The starting design was an 87-residue helical minibinder set against a YopX protein domain-containing protein from a Bacteroidota bacterium, whose sequence here may be only one domain of it.

Target: MGSRFKFKAWDKDKKLLIRPGNVSFQKGELVIPNCVILQYTGFVDKLGQEIYEDDILLIGDIKYHVFWDNQEHTWNYKSQSQSIKMNRVFALTTVIGYNAYERGEKE

Starting design: MTFKERLKAAKEVLEKIEKNPDELSDEEEEALQDVLIFLIDATEDSKSSDKRKEALSILKKFAKGLENNPQFEDIFLSLVAALAYLQ

The two are predicted to dock like this:
């Protein structure tokens, strides 16, 4: 089992996901000026697309928000208040709809 | 593997879940996940009403067998989410 470090960057001014060019690390954190870093979770959806931090996953019309749980140190999903640990069965049942930043659901 | 062979494998895993509440090995848990993924795909993609009905029936039995098992709580809840969509 291998999880590879990958990320996307949300440009806060342009309001779009970008391919990162120049990057730096400050105090052990990846920093790209004016960007939010969105990490790859290690899971793929049913179409084989990589699921990233704050992606909104779909099963039919139901939306699930993917996030990092700081207490358990796991990737979780939720649709209301219930937080559930990510697993292959769930991920491969879903299709990525959009990222929360893309529709102003997170800032 | 043929559809029939994969269904037979799924039913064998179901029997283990129904009979043995003890913790599965890592290999057996991976087999469980593979079987559930197969059955979800079969229920969703089947052009045959009979195949869809059979896969769905087995999925519902898995949900019952995994219900209230703390070891499989995350898998159980994920299966419930899939079933709510698949009907």
């Amino acid at each position: 089992m291998g999880s590879r470090f990958k990320f996307k960057a949300w440009d806060k001014d342009k309001k779009l996901l970008i391919r990162p060019g120049n990057v730096s690390f400050q105090k052990g954190e990846l920093v790209i000026p004016n960007c939010v870093i969105l990490q790859y979770t290690g899971f793929v959806d049913k179409l084989g697309q990589e699921i990233y931090e704050d992606d909104i996953l779909l099963i039919g019309d139901i939306k699930y928000h993917v996030f990092w749980d700081n207490q358990e140190h796991t990737w979780n999903y939720k649709s209301q208040s219930q937080s559930i640990k990510m697993n292959r069965v769930f991920a491969l049942t879903t299709v990525i709809g959009y990222n929360a930043y893309e529709r102003g659901e997170k800032e | 593997m043929t559809f029939k062979e994969r269904l037979k494998a799924a039913k064998e895993v179901l029997e283990k879940i129904e009979k043995n509440p003890d913790e599965l090995s890592d290999e057996e848990e991976e087999a469980l996940q593979d079987v559930l993924i197969f059955l979800i795909d079969a229920t969703e993609d089947s052009k045959s009403s009979d195949k869809r009905k059979e896969a769905l029936s087995i999925l519902k039995k898995f949900a019952k067998g995994l219900e209230n098992n703390p070891q499989f709580e995350d898998i159980f809840l994920s299966l419930v989410a899939a079933l709510a969509y698949l009907q």

The binder met the target with its second and fourth helices. On helix 2, Gln33, Leu36 and Ile37 gathered around Val89 in a target helix, with Ile37 also reaching the target's Arg88 and Leu92. Two salt bridges flanked this patch, from binder Asp34 to target Arg88 and from binder Glu44 to target Lys46.

On helix 4, Asp74 and Leu77 rested on the target loop around Ile84. Binder Ser78 hydrogen-bonded to the target's Tyr77 and Asn87 and touched its Phe90, while binder Tyr85 lay over target Ile59 and Gly60.

All structures and outcomes here were computed, and none was confirmed by experiment. Each round altered the best design so far, called the baseline, and was judged against it.

## Round 1: Position 34

The change p.Asp34Gln brought a large predicted loss. Binder Asp34 had formed a salt bridge with target Arg88, and with glutamine there the binder could not be placed reliably. Glutamine can hydrogen-bond but is neutral and longer, so the charge pairing probably mattered.

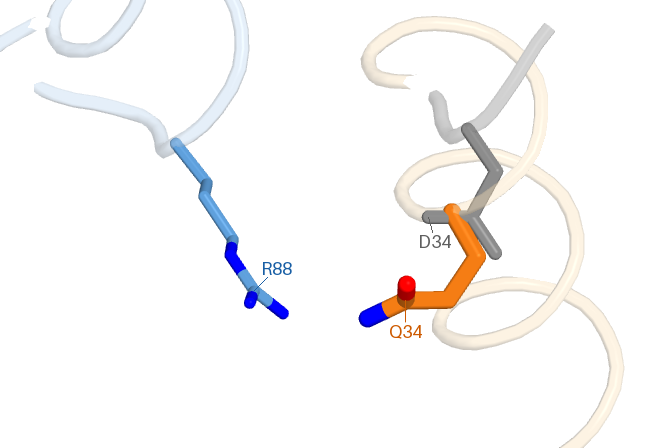
The binder's p.Asp34Gln change beside target Arg88, with the old side chain gray, the new one orange and target residues blue. The close-ups each come from a single predicted structure, whose polar contacts are dashed; the text goes by what most predictions agree on, which may be fewer bonds.

## Round 2: Position 15

With p.Glu15Ala, the prediction was essentially unchanged. This helix 1 position made no lasting contact with the target as either residue, which likely explains why its charge was dispensable. The baseline kept Glu15.

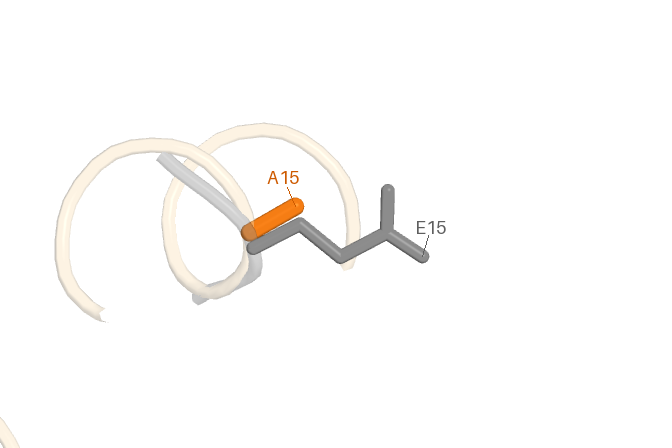
The binder's p.Glu15Ala change, with no target residue near enough to draw.

## Round 3: Position 33

A large predicted loss followed p.Gln33Ala. The binder's glutamine had leaned on target Val89, whereas alanine only grazed Arg88 and Val89. On helix 4, binder Asp74 also lost its contact with target Ile84. A lone methyl group seemed too short to support this part of the interface.

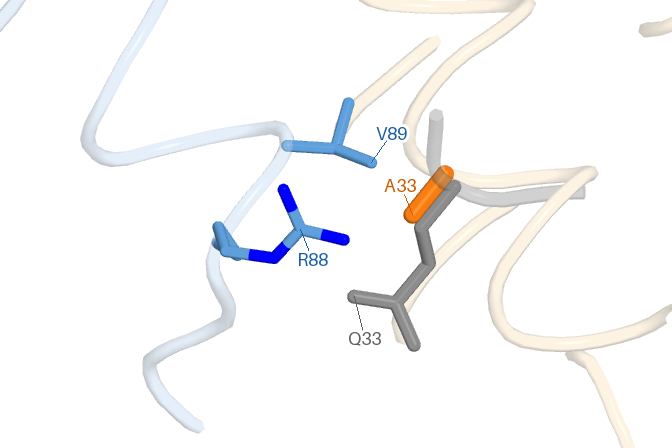
The binder's p.Gln33Ala change near target Arg88 and Val89.

## Round 4: Positions 42, 49 and 58

Together, p.Ala42Val, p.Ser49Lys and p.Ile58Leu made no appreciable predicted difference. None of these binder positions engaged the target steadily, before or after. Even Ala42, on helix 2, stayed out of contact, a reminder that only part of an interface helix faces its partner. The changes were not kept.

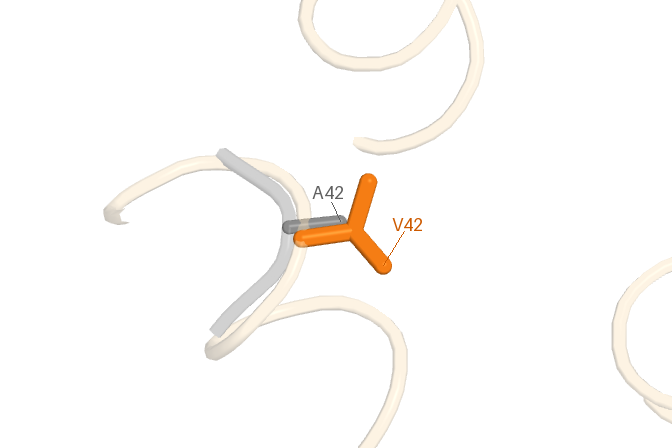
The binder's p.Ala42Val change, with no target residue within drawing range.

## Round 5: Positions 36, 77 and 78

The combination of p.Leu36Val, p.Leu77Asn and p.Ser78Tyr produced a large predicted loss, leaving no dependable binding arrangement. The binder's Leu36 had covered target Val89, its Leu77 had covered target Ile84, and its Ser78 had hydrogen-bonded to target Tyr77 and Asn87. Valine shortened one nonpolar side chain, asparagine made another polar, and tyrosine put a ring where a small hydroxyl had fitted. Any of these could have been responsible.

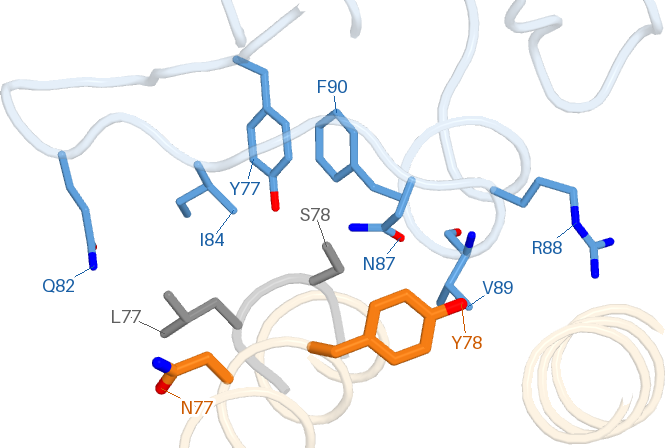
The binder's p.Ser78Tyr and p.Leu77Asn changes, overlaid on the baseline pose near target Tyr77, Ile84, Asn87 and Phe90.

## Round 6: Position 44

The change p.Glu44Gln gave a predicted loss. The binder's salt bridge to target Lys46 became a hydrogen bond, and a new contact between binder Ile40 and target Thr93 did not make up the difference. Because glutamine closely matches glutamate in shape, this comparison pointed to the value of the negative charge itself.

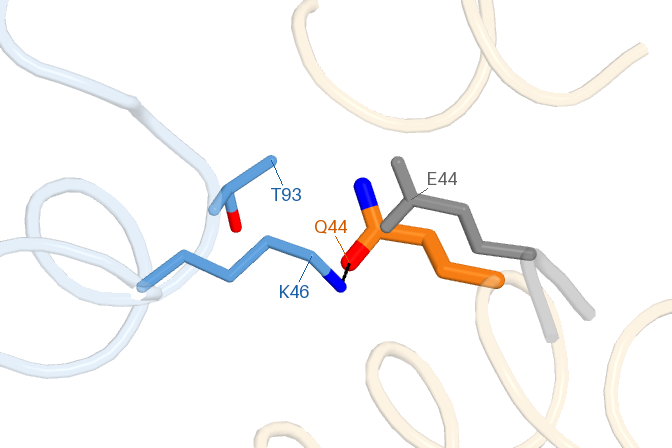
The binder's p.Glu44Gln change with target Lys46 and Thr93.

## Round 7: Positions 40, 44 and 78

Combining p.Ile40Val, p.Glu44Gly and p.Ser78Glu led to a large predicted loss, and the binder's placement became uncertain. Its Ile40 had only brushed target Val89 and Thr93, but the other two positions had made polar bonds. Glycine removed the partner of target Lys46 and tends to destabilize helices, while glutamate brought bulk and charge next to target Phe90. Their separate effects could not be distinguished.

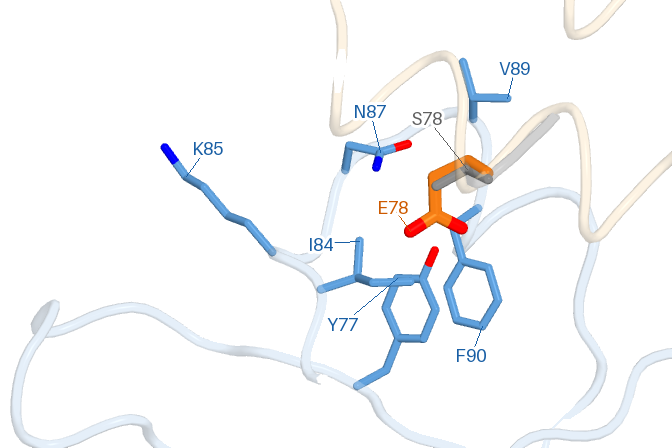
The binder's p.Ser78Glu change, superimposed on the baseline pose among target Tyr77, Asn87, Val89 and Phe90.

## Round 8: Position 33

For p.Gln33Arg, the result was a large predicted loss. The binder's glutamine had sat against target Val89, but arginine yielded no trustworthy model of the complex. Its length, or its positive charge near target Arg88, may have interfered. Taken with round 3, this suggested a site suited to a neutral side chain of intermediate size.

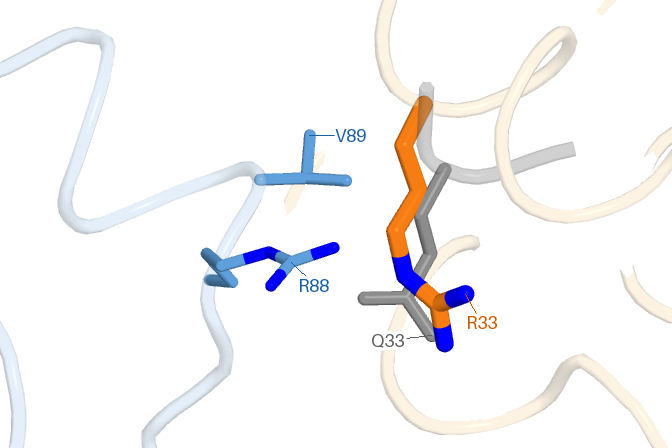
The binder's p.Gln33Arg change next to target Arg88 and Val89.

## Round 9: Positions 44, 81 and 85

The set p.Glu44Asp, p.Ala81Ile and p.Tyr85Phe came out as a large predicted loss. Binder Asp44 still paired with target Lys46. Binder Ile81 reached the target's Tyr64, Tyr77 and Phe90, where alanine had only skimmed Ile59 and Tyr64. Binder Phe85 stayed on target Ile59 and touched Ile62 in place of Gly60.

Binder Gln33 also gained a hydrogen bond to the backbone of target Arg88, and binder Ile75 met target Asn87. These contacts did not explain the loss, and they showed that a busier interface need not fare better.

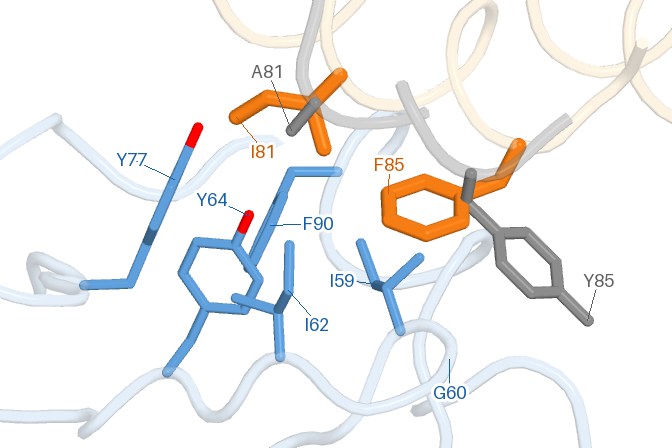
The binder's p.Ala81Ile and p.Tyr85Phe changes among target Ile59, Ile62, Tyr64, Tyr77 and Phe90.

## Round 10: Positions 12, 81 and 85

The set p.Glu12Ala, p.Ala81Ile and p.Tyr85Ala came out as a predicted gain and became the baseline. Binder position 12 stayed clear of the target. Binder Ile81 again nestled against target Tyr64, Tyr77 and Phe90, aromatic rings that suit a nonpolar side chain, while binder Ala85 kept only a faint contact with target Ile59. Elsewhere, binder Glu30 and Gln33 gained hydrogen bonds with target Arg88, each involving backbone atoms, and binder Ser78 reached target Val89.

Positions 81 and 85 lie one helical turn apart, so shrinking one may have let the enlarged other settle. However, round 9 also differed at positions 12 and 44, and no single change could take the credit.

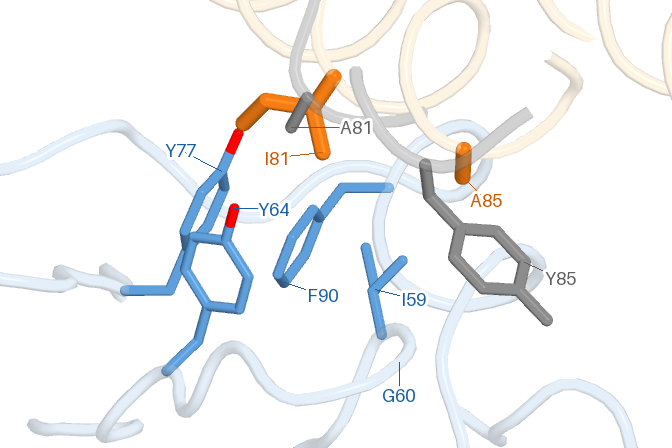
The binder's p.Ala81Ile and p.Tyr85Ala changes among target Ile59, Gly60, Tyr64, Tyr77 and Phe90.

## Round 11: Positions 36, 40 and 82

The prediction stayed about level with p.Leu36Ile, p.Ile40Phe and p.Ala82Ile. Binder Ile36 preserved the contact with target Val89. Binder Phe40 and Ile82 both pressed against target Thr93, which their predecessors had scarcely reached, but binder Ser78 lost touch with target Val89. The added nonpolar bulk seemed to be tolerated without net benefit, and the baseline stood.

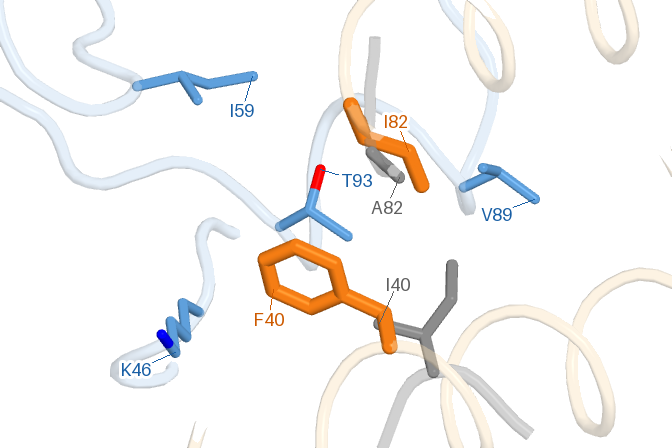
The binder's p.Ala82Ile and p.Ile40Phe changes near target Lys46, Ile59, Val89 and Thr93.

## Round 12: Position 44

The change p.Glu44Tyr caused a large predicted loss. The salt bridge to target Lys46 disappeared, and tyrosine found no stable contact in its place. At the other end of helix 2, binder Glu30 and Gln33 lost their hydrogen bonds with target Arg88. Glutamine had at least retained a bond to the lysine in round 6, which may explain its milder cost.

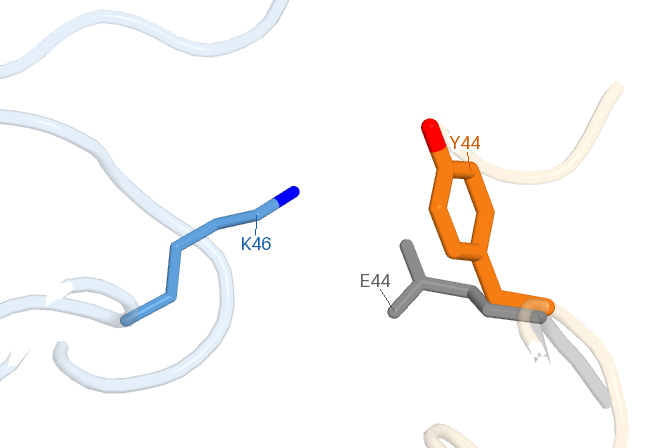
The binder's p.Glu44Tyr change beside target Lys46.

## Round 13: Position 37

With p.Ile37Asp came a large predicted loss, and no credible docked position remained. Binder Ile37 had sat against target Arg88, Val89 and Leu92. Although an arginine was nearby, a carboxylate against valine and leucine would probably shed water at considerable cost.

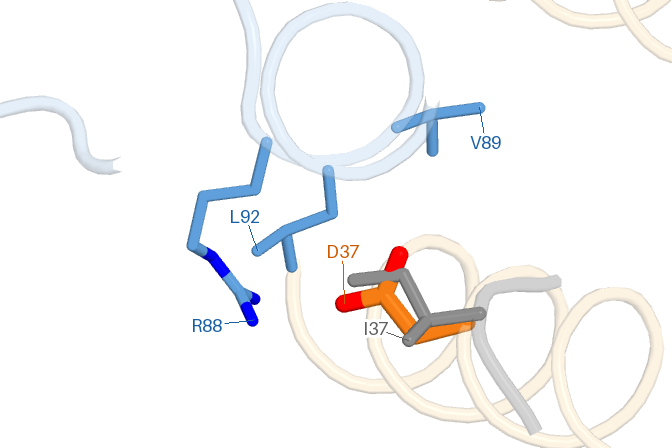
The binder's p.Ile37Asp change, placed on the baseline pose beside target Arg88, Val89 and Leu92.

## Round 14: Positions 30, 74 and 78

Applying p.Glu30Arg, p.Asp74Ser and p.Ser78Pro resulted in a large predicted loss, with no well-defined complex. Binder Glu30 had formed a salt bridge with target Arg88, so arginine set like charges together. Binder Asp74 had touched target Ile84 and Lys85 and made a backbone hydrogen bond with Asn87, and serine offered less reach. Proline removed the hydroxyl of binder Ser78 and could have distorted helix 4. All three were plausible causes.

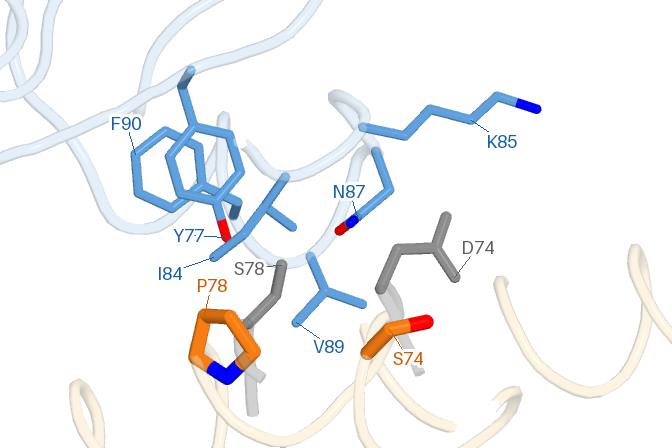
The binder's p.Ser78Pro and p.Asp74Ser changes, overlaid on the baseline pose near target Tyr77, Ile84, Lys85 and Asn87.

## Round 15: Positions 12, 57 and 81

A large predicted loss accompanied p.Ala12Glu, p.Ser57Glu and p.Ile81Ala. Binder positions 12 and 57 had no regular contact with the target either way. Binder Ala81 gave up the target's three aromatic rings and merely grazed its Ile59. Hydrogen bonds from binder Glu30 and Gln33 to target Arg88, and from binder Asp74 to target Asn87, also vanished. Losing the isoleucine was the likeliest cause, though it was not tested alone.

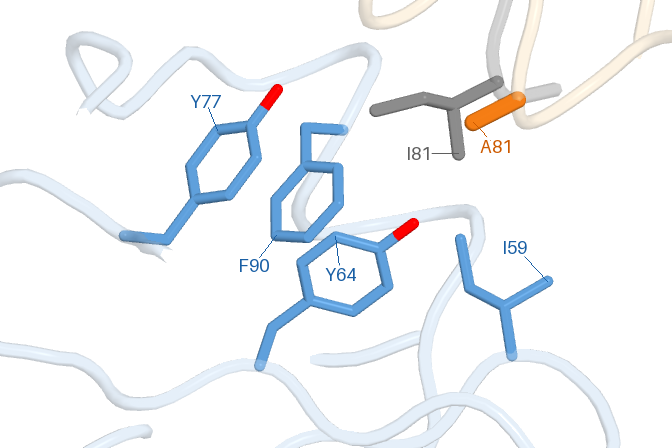
The binder's p.Ile81Ala change facing target Ile59, Tyr64, Tyr77 and Phe90.

## Round 16: Position 37

The change p.Ile37Thr gave a predicted gain and was kept. Like isoleucine, binder Thr37 lay against target Arg88, Val89 and Leu92. Binder Ala82 now rested on target Thr93, while binder Gln33 lost its contact with target Val89 and binder Asp74 lost its backbone bond with target Asn87.

These exchanges did not clearly account for the gain. Unlike aspartate, threonine is neutral and retains isoleucine's branching near the backbone, so it may have preserved the fit while taking less room.

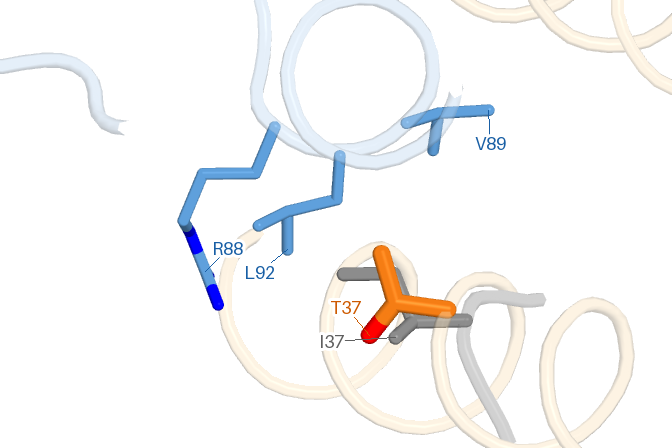
The binder's p.Ile37Thr change against target Arg88, Val89 and Leu92.

## The resulting design

The best design overall came from round 16. It carried p.Glu12Ala, p.Ile37Thr, p.Ala81Ile and p.Tyr85Ala, which together gave a large predicted gain over the start and a confidently modelled interface.

Final design: MTFKERLKAAKAVLEKIEKNPDELSDEEEEALQDVLTFLIDATEDSKSSDKRKEALSILKKFAKGLENNPQFEDIFLSLVIALAALQ

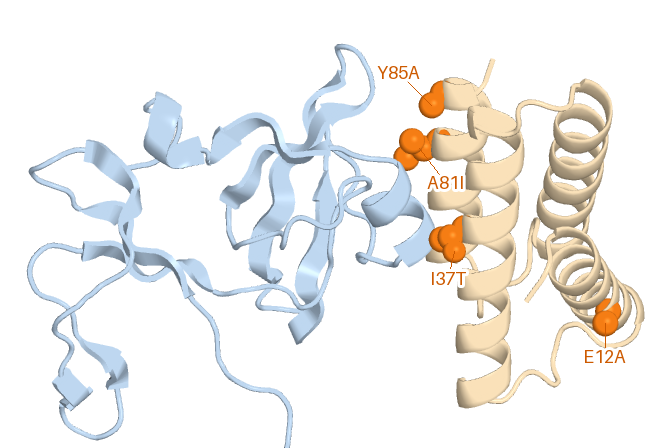
The whole final complex, with the target pale blue, the binder pale orange and side chains that differ from the start shown as orange spheres.

## What this target wants

On binder helix 2, the predictions favored acidic side chains facing the target's positive charges: Asp34, and probably Glu30, toward Arg88, and Glu44 toward Lys46. Around the target's Arg88, Val89 and Leu92, they favored glutamine at binder position 33 and a neutral, branched residue at 37, with threonine ahead of isoleucine. Binder position 36 appeared to suit leucine or isoleucine.

On helix 4, the evidence came from combined changes and was less certain. The predictions favored isoleucine at binder position 81, against the target's Tyr64 and Tyr77, accompanied by alanine at 85. They also supported keeping the small hydroxyl of binder Ser78 for target Tyr77 and Asn87, and binder Asp74 and Leu77 along the target's Ile84 loop.

The changes to avoid, according to these predictions, were neutralizing binder positions 34 or 44, putting alanine or arginine at 33, and putting aspartate at 37. Large residues or proline at 78 were also suspect, while extra bulk near target Thr93 brought no net predicted benefit.